The binder covers a mixed surface on large ribosomal subunit protein uL23: an acidic stretch near the N terminus, a strand with accessible backbone groups, a neighbouring hydrophobic patch and the C-terminal loop. The binder is a helical miniprotein of 94 residues. Nothing here is measured, and all structures and effects on binding are computed predictions.

Target sequence: MDAFDVIKTPIVSEKTMKLIEEENRLVFYVERKATKEDIKEAIKQLFNAEVAEVNTNITPKGQKKAYIKLKDEYNAGEVAASLGIY

Starting binder sequence: SNWKRELFEYVKYLYKEVEKKKKELKKKAGDDPRMNRLVKKTERTMKYVKEKLKEIKKEFDKYGDVSEAGVMNMGQLKAMLNFALIALKMELGE

This is the structural model for those sequences.
Amino acid sequence: MDAFDVIKTPIVSEKTMKLIEEENRLVFYVERKATKEDIKEAIKQLFNAEVAEVNTNITPKGQKKAYIKLKDEYNAGEVAASLGIY
Amino acid sequence: SNWKRELFEYVKYLYKEVEKKKKELKKKAGDDPRMNRLVKKTERTMKYVKEKLKEIKKEFDKYGDVSEAGVMNMGQLKAMLNFALIALKMELGE
């Protein structure tokens, strides 16, 4: 699955900004059909970062959220800065 | 306040930059289905951002300021536009 089809949009909130700083974790809306492996591959392609863990859930509106922890060698804060979240 | 207006103007600047790169990709895409999907995704993002910028502008015009929610919304729009720009630049080989 194409990385641009997997990752839909970043999610910016006070909570997601804490996850970036405290847990090295990014949050995106993603394609509902996307697997955790699709998400890992997409993050590597888009941001040149390796993923340690992906957790997903479906919101009441039917959107899929992905909580993406980067490996310790990578910094979610740097990815967030490139997105202008800070 | 002044910094909130500066942020608003910067989001509009990013919108224009995304528009430029989207047009470049559309010319390059021809019938390429992958490039055309990114163009269409970007157009949907731009439509959403434009609608939200109009709402934020009304708040500025009516109250001379924006709420904390309006600031967070501008932050969200900025992130969406930067993400679109990253994707477009990658597809253009930049």

In the starting complex, binder helix 2 lies against target D2, F4, D5, I7 and K8. Helix 3 covers the hydrophobic patch formed by target I7, P10, L46, F47 and L83, and hydrogen bonds to the backbone around it. Each trial makes one replacement in the template, meaning the best design so far.

Trial 1 makes the replacement M80E in helix 3, where the methionine only grazes target T9 and P10. The variant ranks higher and becomes the template. E80 rests against target T9, and binder R37 adds a salt bridge to target D2, while binder A87 eases away from target F4. A polar side chain may suit this spot beside the strand, close to the positive charge of target K8, although E80 forms no salt bridge itself.

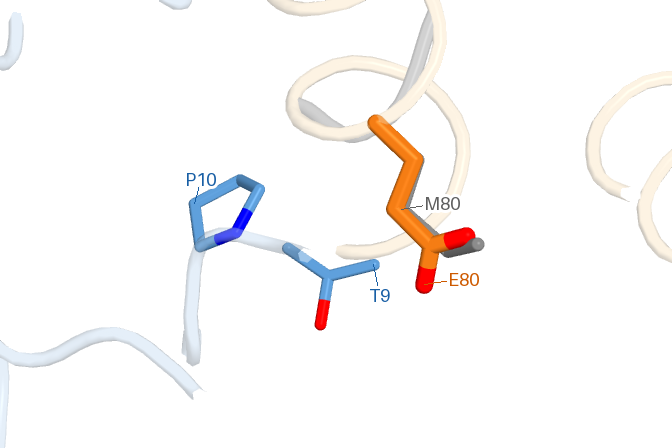
M80E is shown with target T9 and P10, with the old side chain in gray, the new one in orange and target residues in blue. Here and below, any dashes link polar atoms that lie close in one sampled model; some don't hold up in repeat predictions, and the text doesn't count them.

Trial 2 tests R34K in helix 2, at an arginine that lies against target D2 and F4 and forms a salt bridge with D2. Predicted affinity is essentially unchanged, and the template keeps R34. The lysine reproduces both the packing and the salt bridge, which suggests that either long, positively charged side chain can serve here.

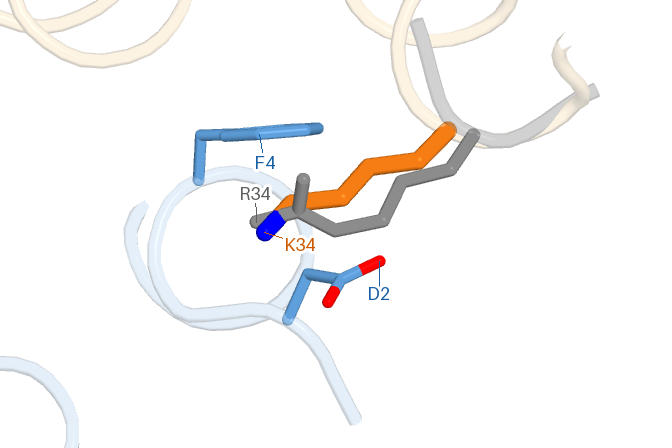
R34K is shown with target D2 and F4.

In trial 3, D61E lengthens an acidic side chain of helix 2 that has no lasting contact with the target. The design ranks about level with the template and is not adopted. The glutamate also stays clear of the target, so the interface probably has little means of sensing the difference.

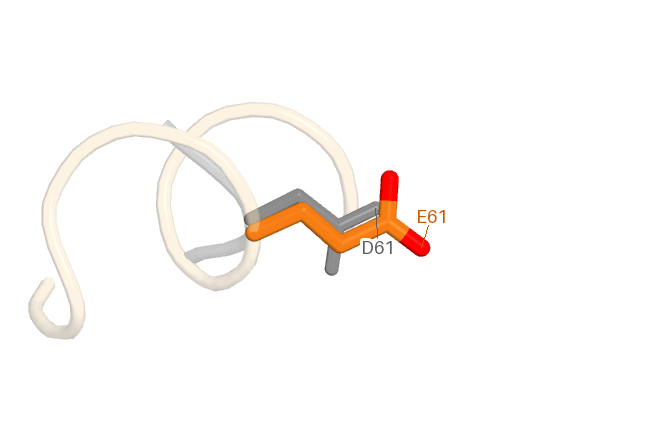
D61E is shown with no target residue near enough to draw.

Trial 4 introduces F83W in helix 3, where the phenylalanine sits among target I7, P10, L46, F47 and L83. This variant is predicted to bind far worse, and F83 stays. The tryptophan retains those neighbours, reaches target F4, K8 and F28, and hydrogen bonds to the K8 backbone. However, target F4 trades binder R34 and L38 for A87 and M90, and binder R37 loses its salt bridge to target D2. The larger ring may fit only by disturbing helix 2, so a side chain that touches more of the target need not improve a design.

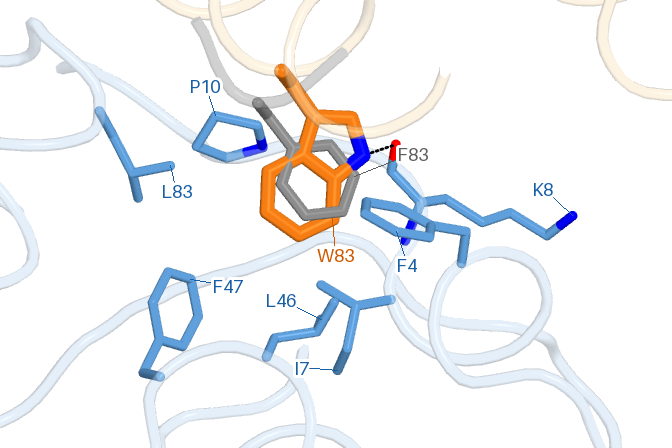
F83W is shown among target F4, I7, K8, P10, L46, F47 and L83.

Trial 5 examines K41M in helix 2. The lysine hydrogen bonds to the backbone of target F4, I7 and K8 and also leans on K8. Predicted affinity falls sharply, and the replacement is dropped. The methionine touches target F4 but makes none of these bonds. It is similar to lysine in length, so the likely cause is the missing ammonium group, which can donate hydrogen bonds to several backbone carbonyls at once.

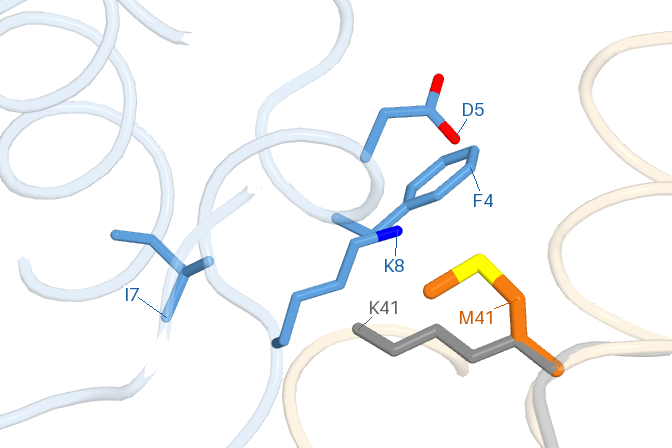
K41M is shown with target F4, D5, I7 and K8.

In trial 6, E91M alters a residue near the end of helix 3 that contacts target F4. The predicted effect is neutral, so E91 remains. The methionine also meets target F4, as binder A87 and M90 now do, but binder L38 leaves that ring and the salt bridge from binder R37 to target D2 disappears. These gains and losses may roughly cancel.

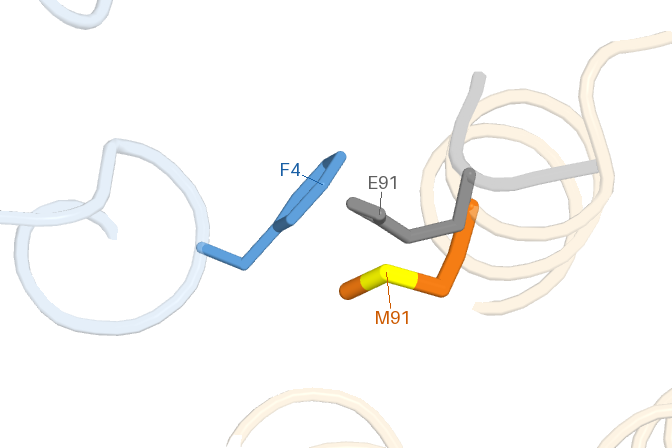
E91M is shown beside target F4.

Trial 7 reverses a charge with E19K, at a helix 1 position that does not engage the target. The ranking hardly moves, and the template is kept. The lysine finds no partner on the target either, and charge at this site appears to matter little.

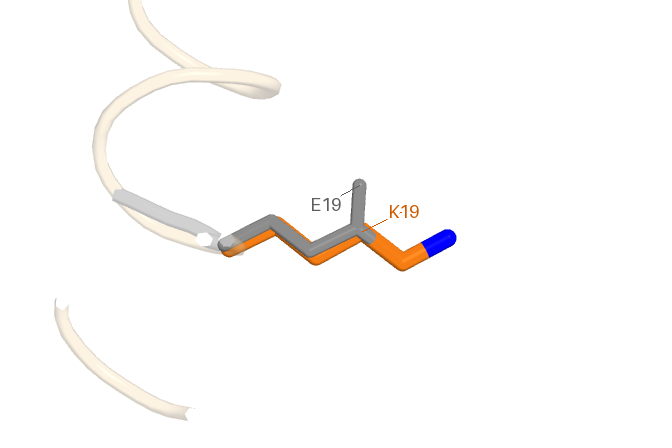
E19K is shown without target residues, since none lies close by.

Trial 8 places N82V in helix 3, where the asparagine touches target L83 and hydrogen bonds to its backbone. The replacement is expected to reduce affinity greatly and is set aside. Valine still touches L83, but its side chain cannot form the bond, which suggests that the amide is what matters here. The modest helix propensity of a β-branched residue may add to the cost.

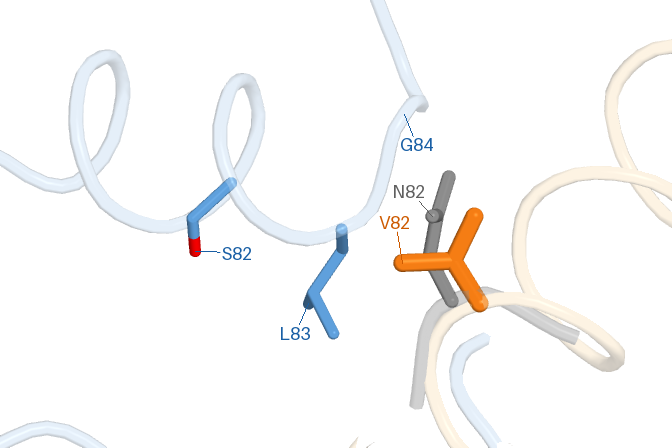
N82V is shown with target S82, L83 and G84.

In trial 9, A79I enlarges a helix 3 residue that rests on target P10. The design ranks lower, and A79 is retained. The isoleucine contacts target P10 and I85, and binder I86 comes against target L46, S82 and L83. Meanwhile, binder K41 loses its hydrogen bonds to target I7 and K8, along with its packing on K8. The added bulk plausibly shifts the binder, gaining nonpolar contact at the expense of well-placed polar bonds.

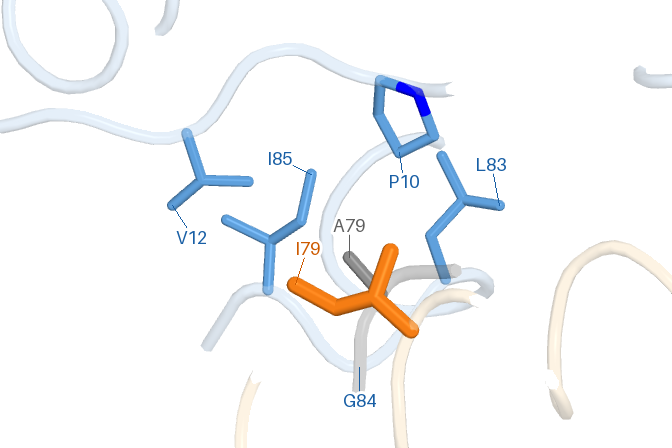
A79I is shown with target P10, V12, L83, G84 and I85.

Trial 10 tests E80H, exchanging the helix 3 glutamate that lies against target T9. The predicted effect is strongly negative, so the template keeps E80. Histidine still meets T9, but binder M72 parts from target V12 and S13, and target F4 exchanges binder R34 for A87 and M90. The rigid ring may change how helix 3 sits. Glutamate outranks both methionine and histidine here, consistent with a preference for negative charge, although the direct contacts do not establish one.

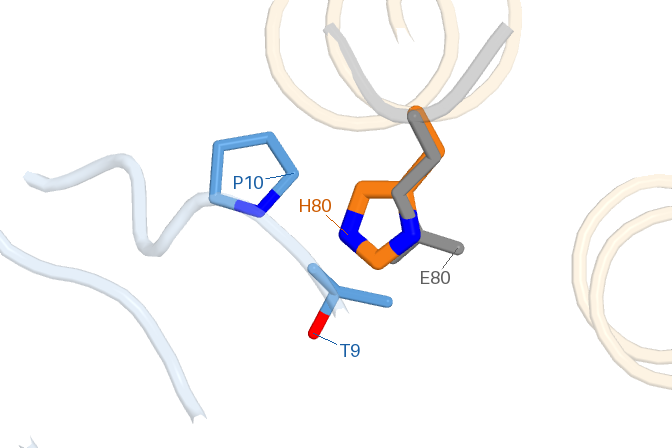
E80H is shown with target T9 and P10.

Trial 11 introduces R37Y in helix 2, where the arginine forms salt bridges with target D2 and D5. The variant ranks far lower and is discarded. Tyrosine lies against target D5 and hydrogen bonds to D5 and K8, but both salt bridges are gone. Neutral hydrogen bonds seem a poor substitute for a positive charge facing this acidic stretch.

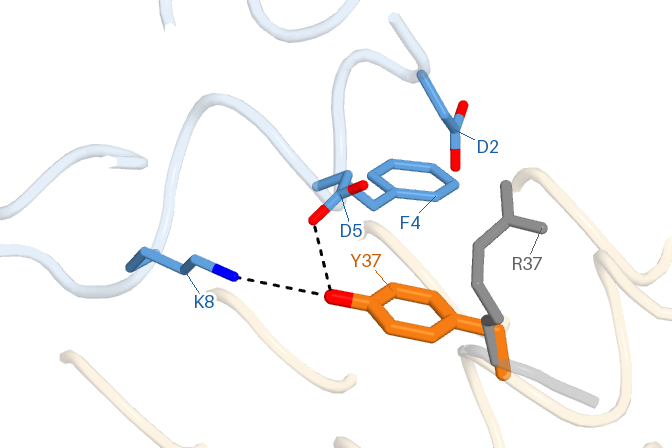
R37Y is shown with target D2, F4, D5 and K8.

In trial 12, R37E puts an acid in place of the same arginine, the partner of target D2 and D5. Predicted affinity falls steeply, and the template is unchanged. The glutamate makes no persistent contact, binder R34 loses its packing against target D2 and F4, and binder L38 leaves F4. Repulsion from the two aspartates probably pushes this part of helix 2 away.

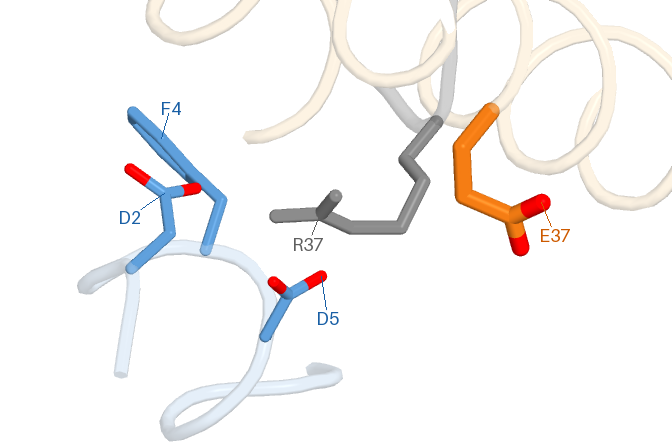
R37E is shown with target D2, F4 and D5.

Trial 13 makes the replacement R34N, at the helix 2 arginine that pairs with target D2 and touches target F4. The design is predicted to bind worse and is not carried forward. Asparagine hydrogen bonds to D2 but provides neither the salt bridge nor the packing. Since lysine is tolerated here, the position appears to depend on charge and reach more than on arginine in particular.

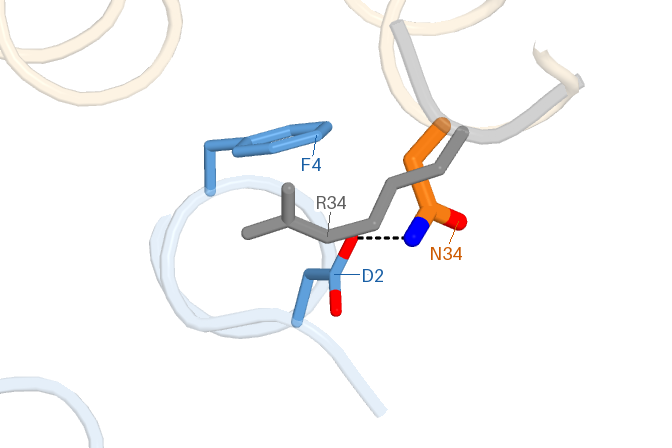
R34N is shown with target D2 and F4.

Trial 14 examines R37K, again at the arginine that bridges target D2 and D5. The predicted effect is negative, and R37 stays. Lysine lies against D5 and keeps that salt bridge but forms none with D2. The broad guanidinium group of arginine can probably span both aspartates in a way that lysine cannot, which would explain why the same exchange is tolerated at binder position 34, with its single acidic partner.

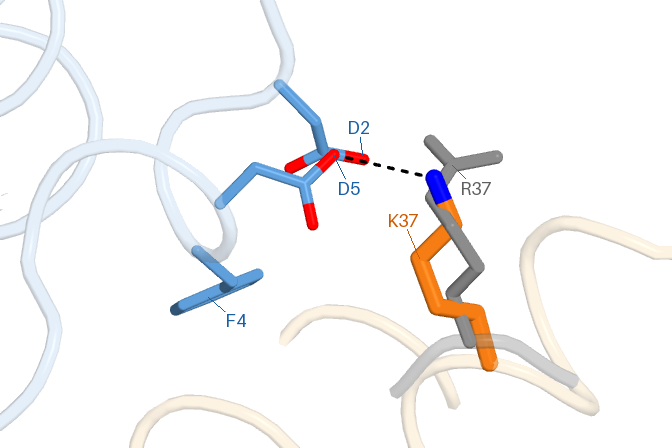
R37K is shown with target D2, F4 and D5.

In trial 15, R37T substitutes a short polar residue for the arginine paired with target D2 and D5. This design ranks much lower than the template, which is retained. Threonine only brushes D5 and forms no salt bridge. Taken together, the variants at this position suggest that positive charge matters most and that reaching both aspartates brings a further benefit.

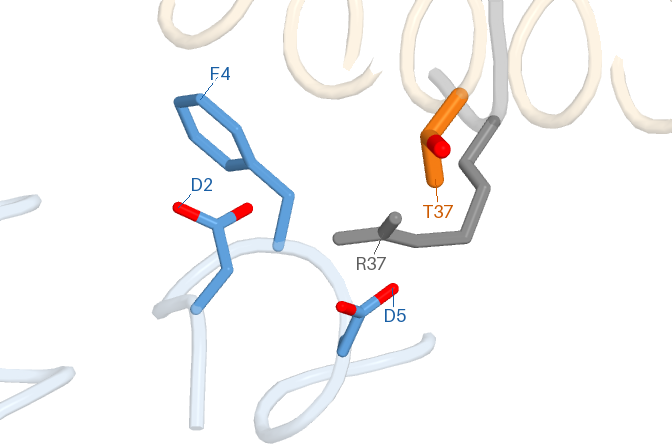
R37T is shown with target D2, F4 and D5.

Trial 16 tests K41G, removing the helix 2 side chain that bonds to the backbone of target F4, I7 and K8. The variant is predicted to bind much worse, and K41 is kept. Glycine has no stable contact with the target, binder R34 and L38 lose target F4, and binder R37 loses target D2. Glycine may loosen the helix, but helix-friendly methionine also fares badly, so the lost hydrogen bonds are the likelier common cause.

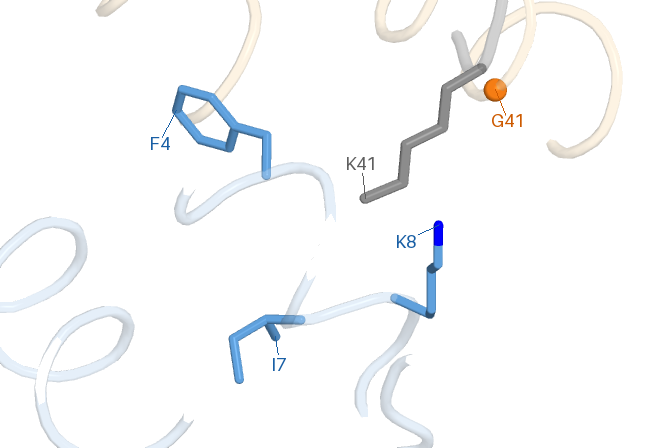
K41G is shown with target F4, I7 and K8.

In trial 17, A87L enlarges a helix 3 residue that only skims target F4. Predicted affinity rises, and the replacement enters the template. Leucine settles against target F4 and L46, and binder F83 gains contact with target T9. Binder E91 leaves target F4, and binder K41 no longer leans on target K8 but still bonds to the I7 and K8 backbone. The leucine probably fills hydrophobic space that alanine leaves open, without displacing the main polar contacts.

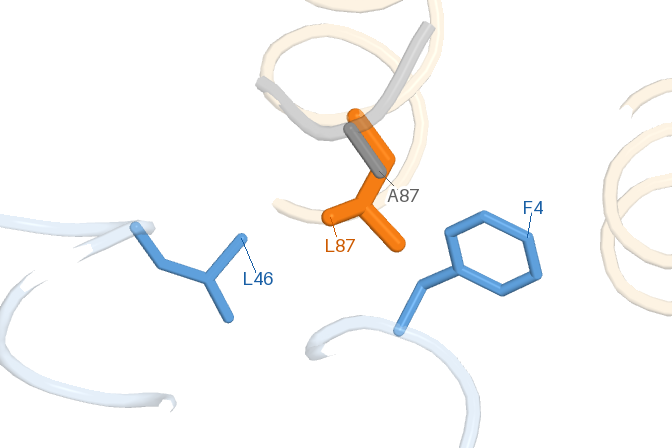
A87L is shown with target F4 and L46.

The best design overall carries M80E and A87L. It ranks far higher than the starting binder, and its interface is predicted with confidence.

Final binder sequence: SNWKRELFEYVKYLYKEVEKKKKELKKKAGDDPRMNRLVKKTERTMKYVKEKLKEIKKEFDKYGDVSEAGVMNMGQLKAELNFALILLKMELGE

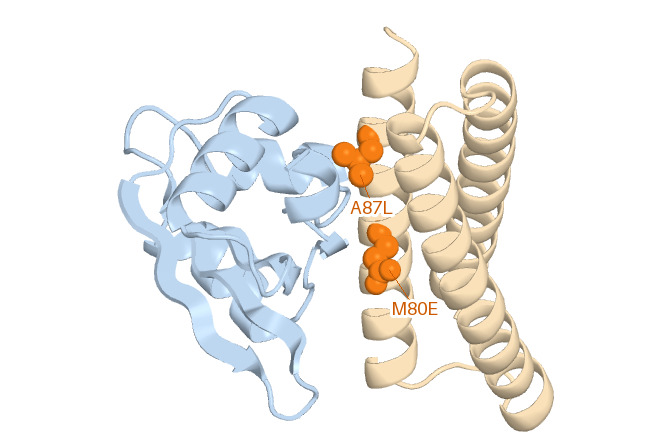
The whole final complex is shown with the target in pale blue, the binder in pale orange and the side chains introduced by M80E and A87L as orange spheres.

Against this target, the predictions favor a binder that presents positive charge from helix 2 and a closely fitted hydrophobic face from helix 3. On helix 2, they favor arginine at position 37 to span target D2 and D5, arginine or lysine at 34 to pair with D2, and lysine at 41 to bond to the target backbone at I7 and K8. On helix 3, they favor phenylalanine at 83 on the hydrophobic patch, leucine at 87 against target F4 and L46, a small residue at 79 over target P10, glutamate at 80 beside target T9, and asparagine at 82 to bond to the backbone of target L83. Binder Q76 and K78 also bond to the target backbone, and binder L38, M72 and M90 add packing, but these positions are untested.

The predictions disfavor neutral or acidic residues opposite the target's aspartates, the loss of side chains that bond to its backbone, histidine at binder position 80, and extra bulk at 79 or 83. The replacements tried at binder positions 19, 61 and 91 make little difference. Added hydrophobic bulk is expected to enhance affinity where there appears to be room for it, as at 87, and where the surrounding salt bridges and hydrogen bonds largely stay in place.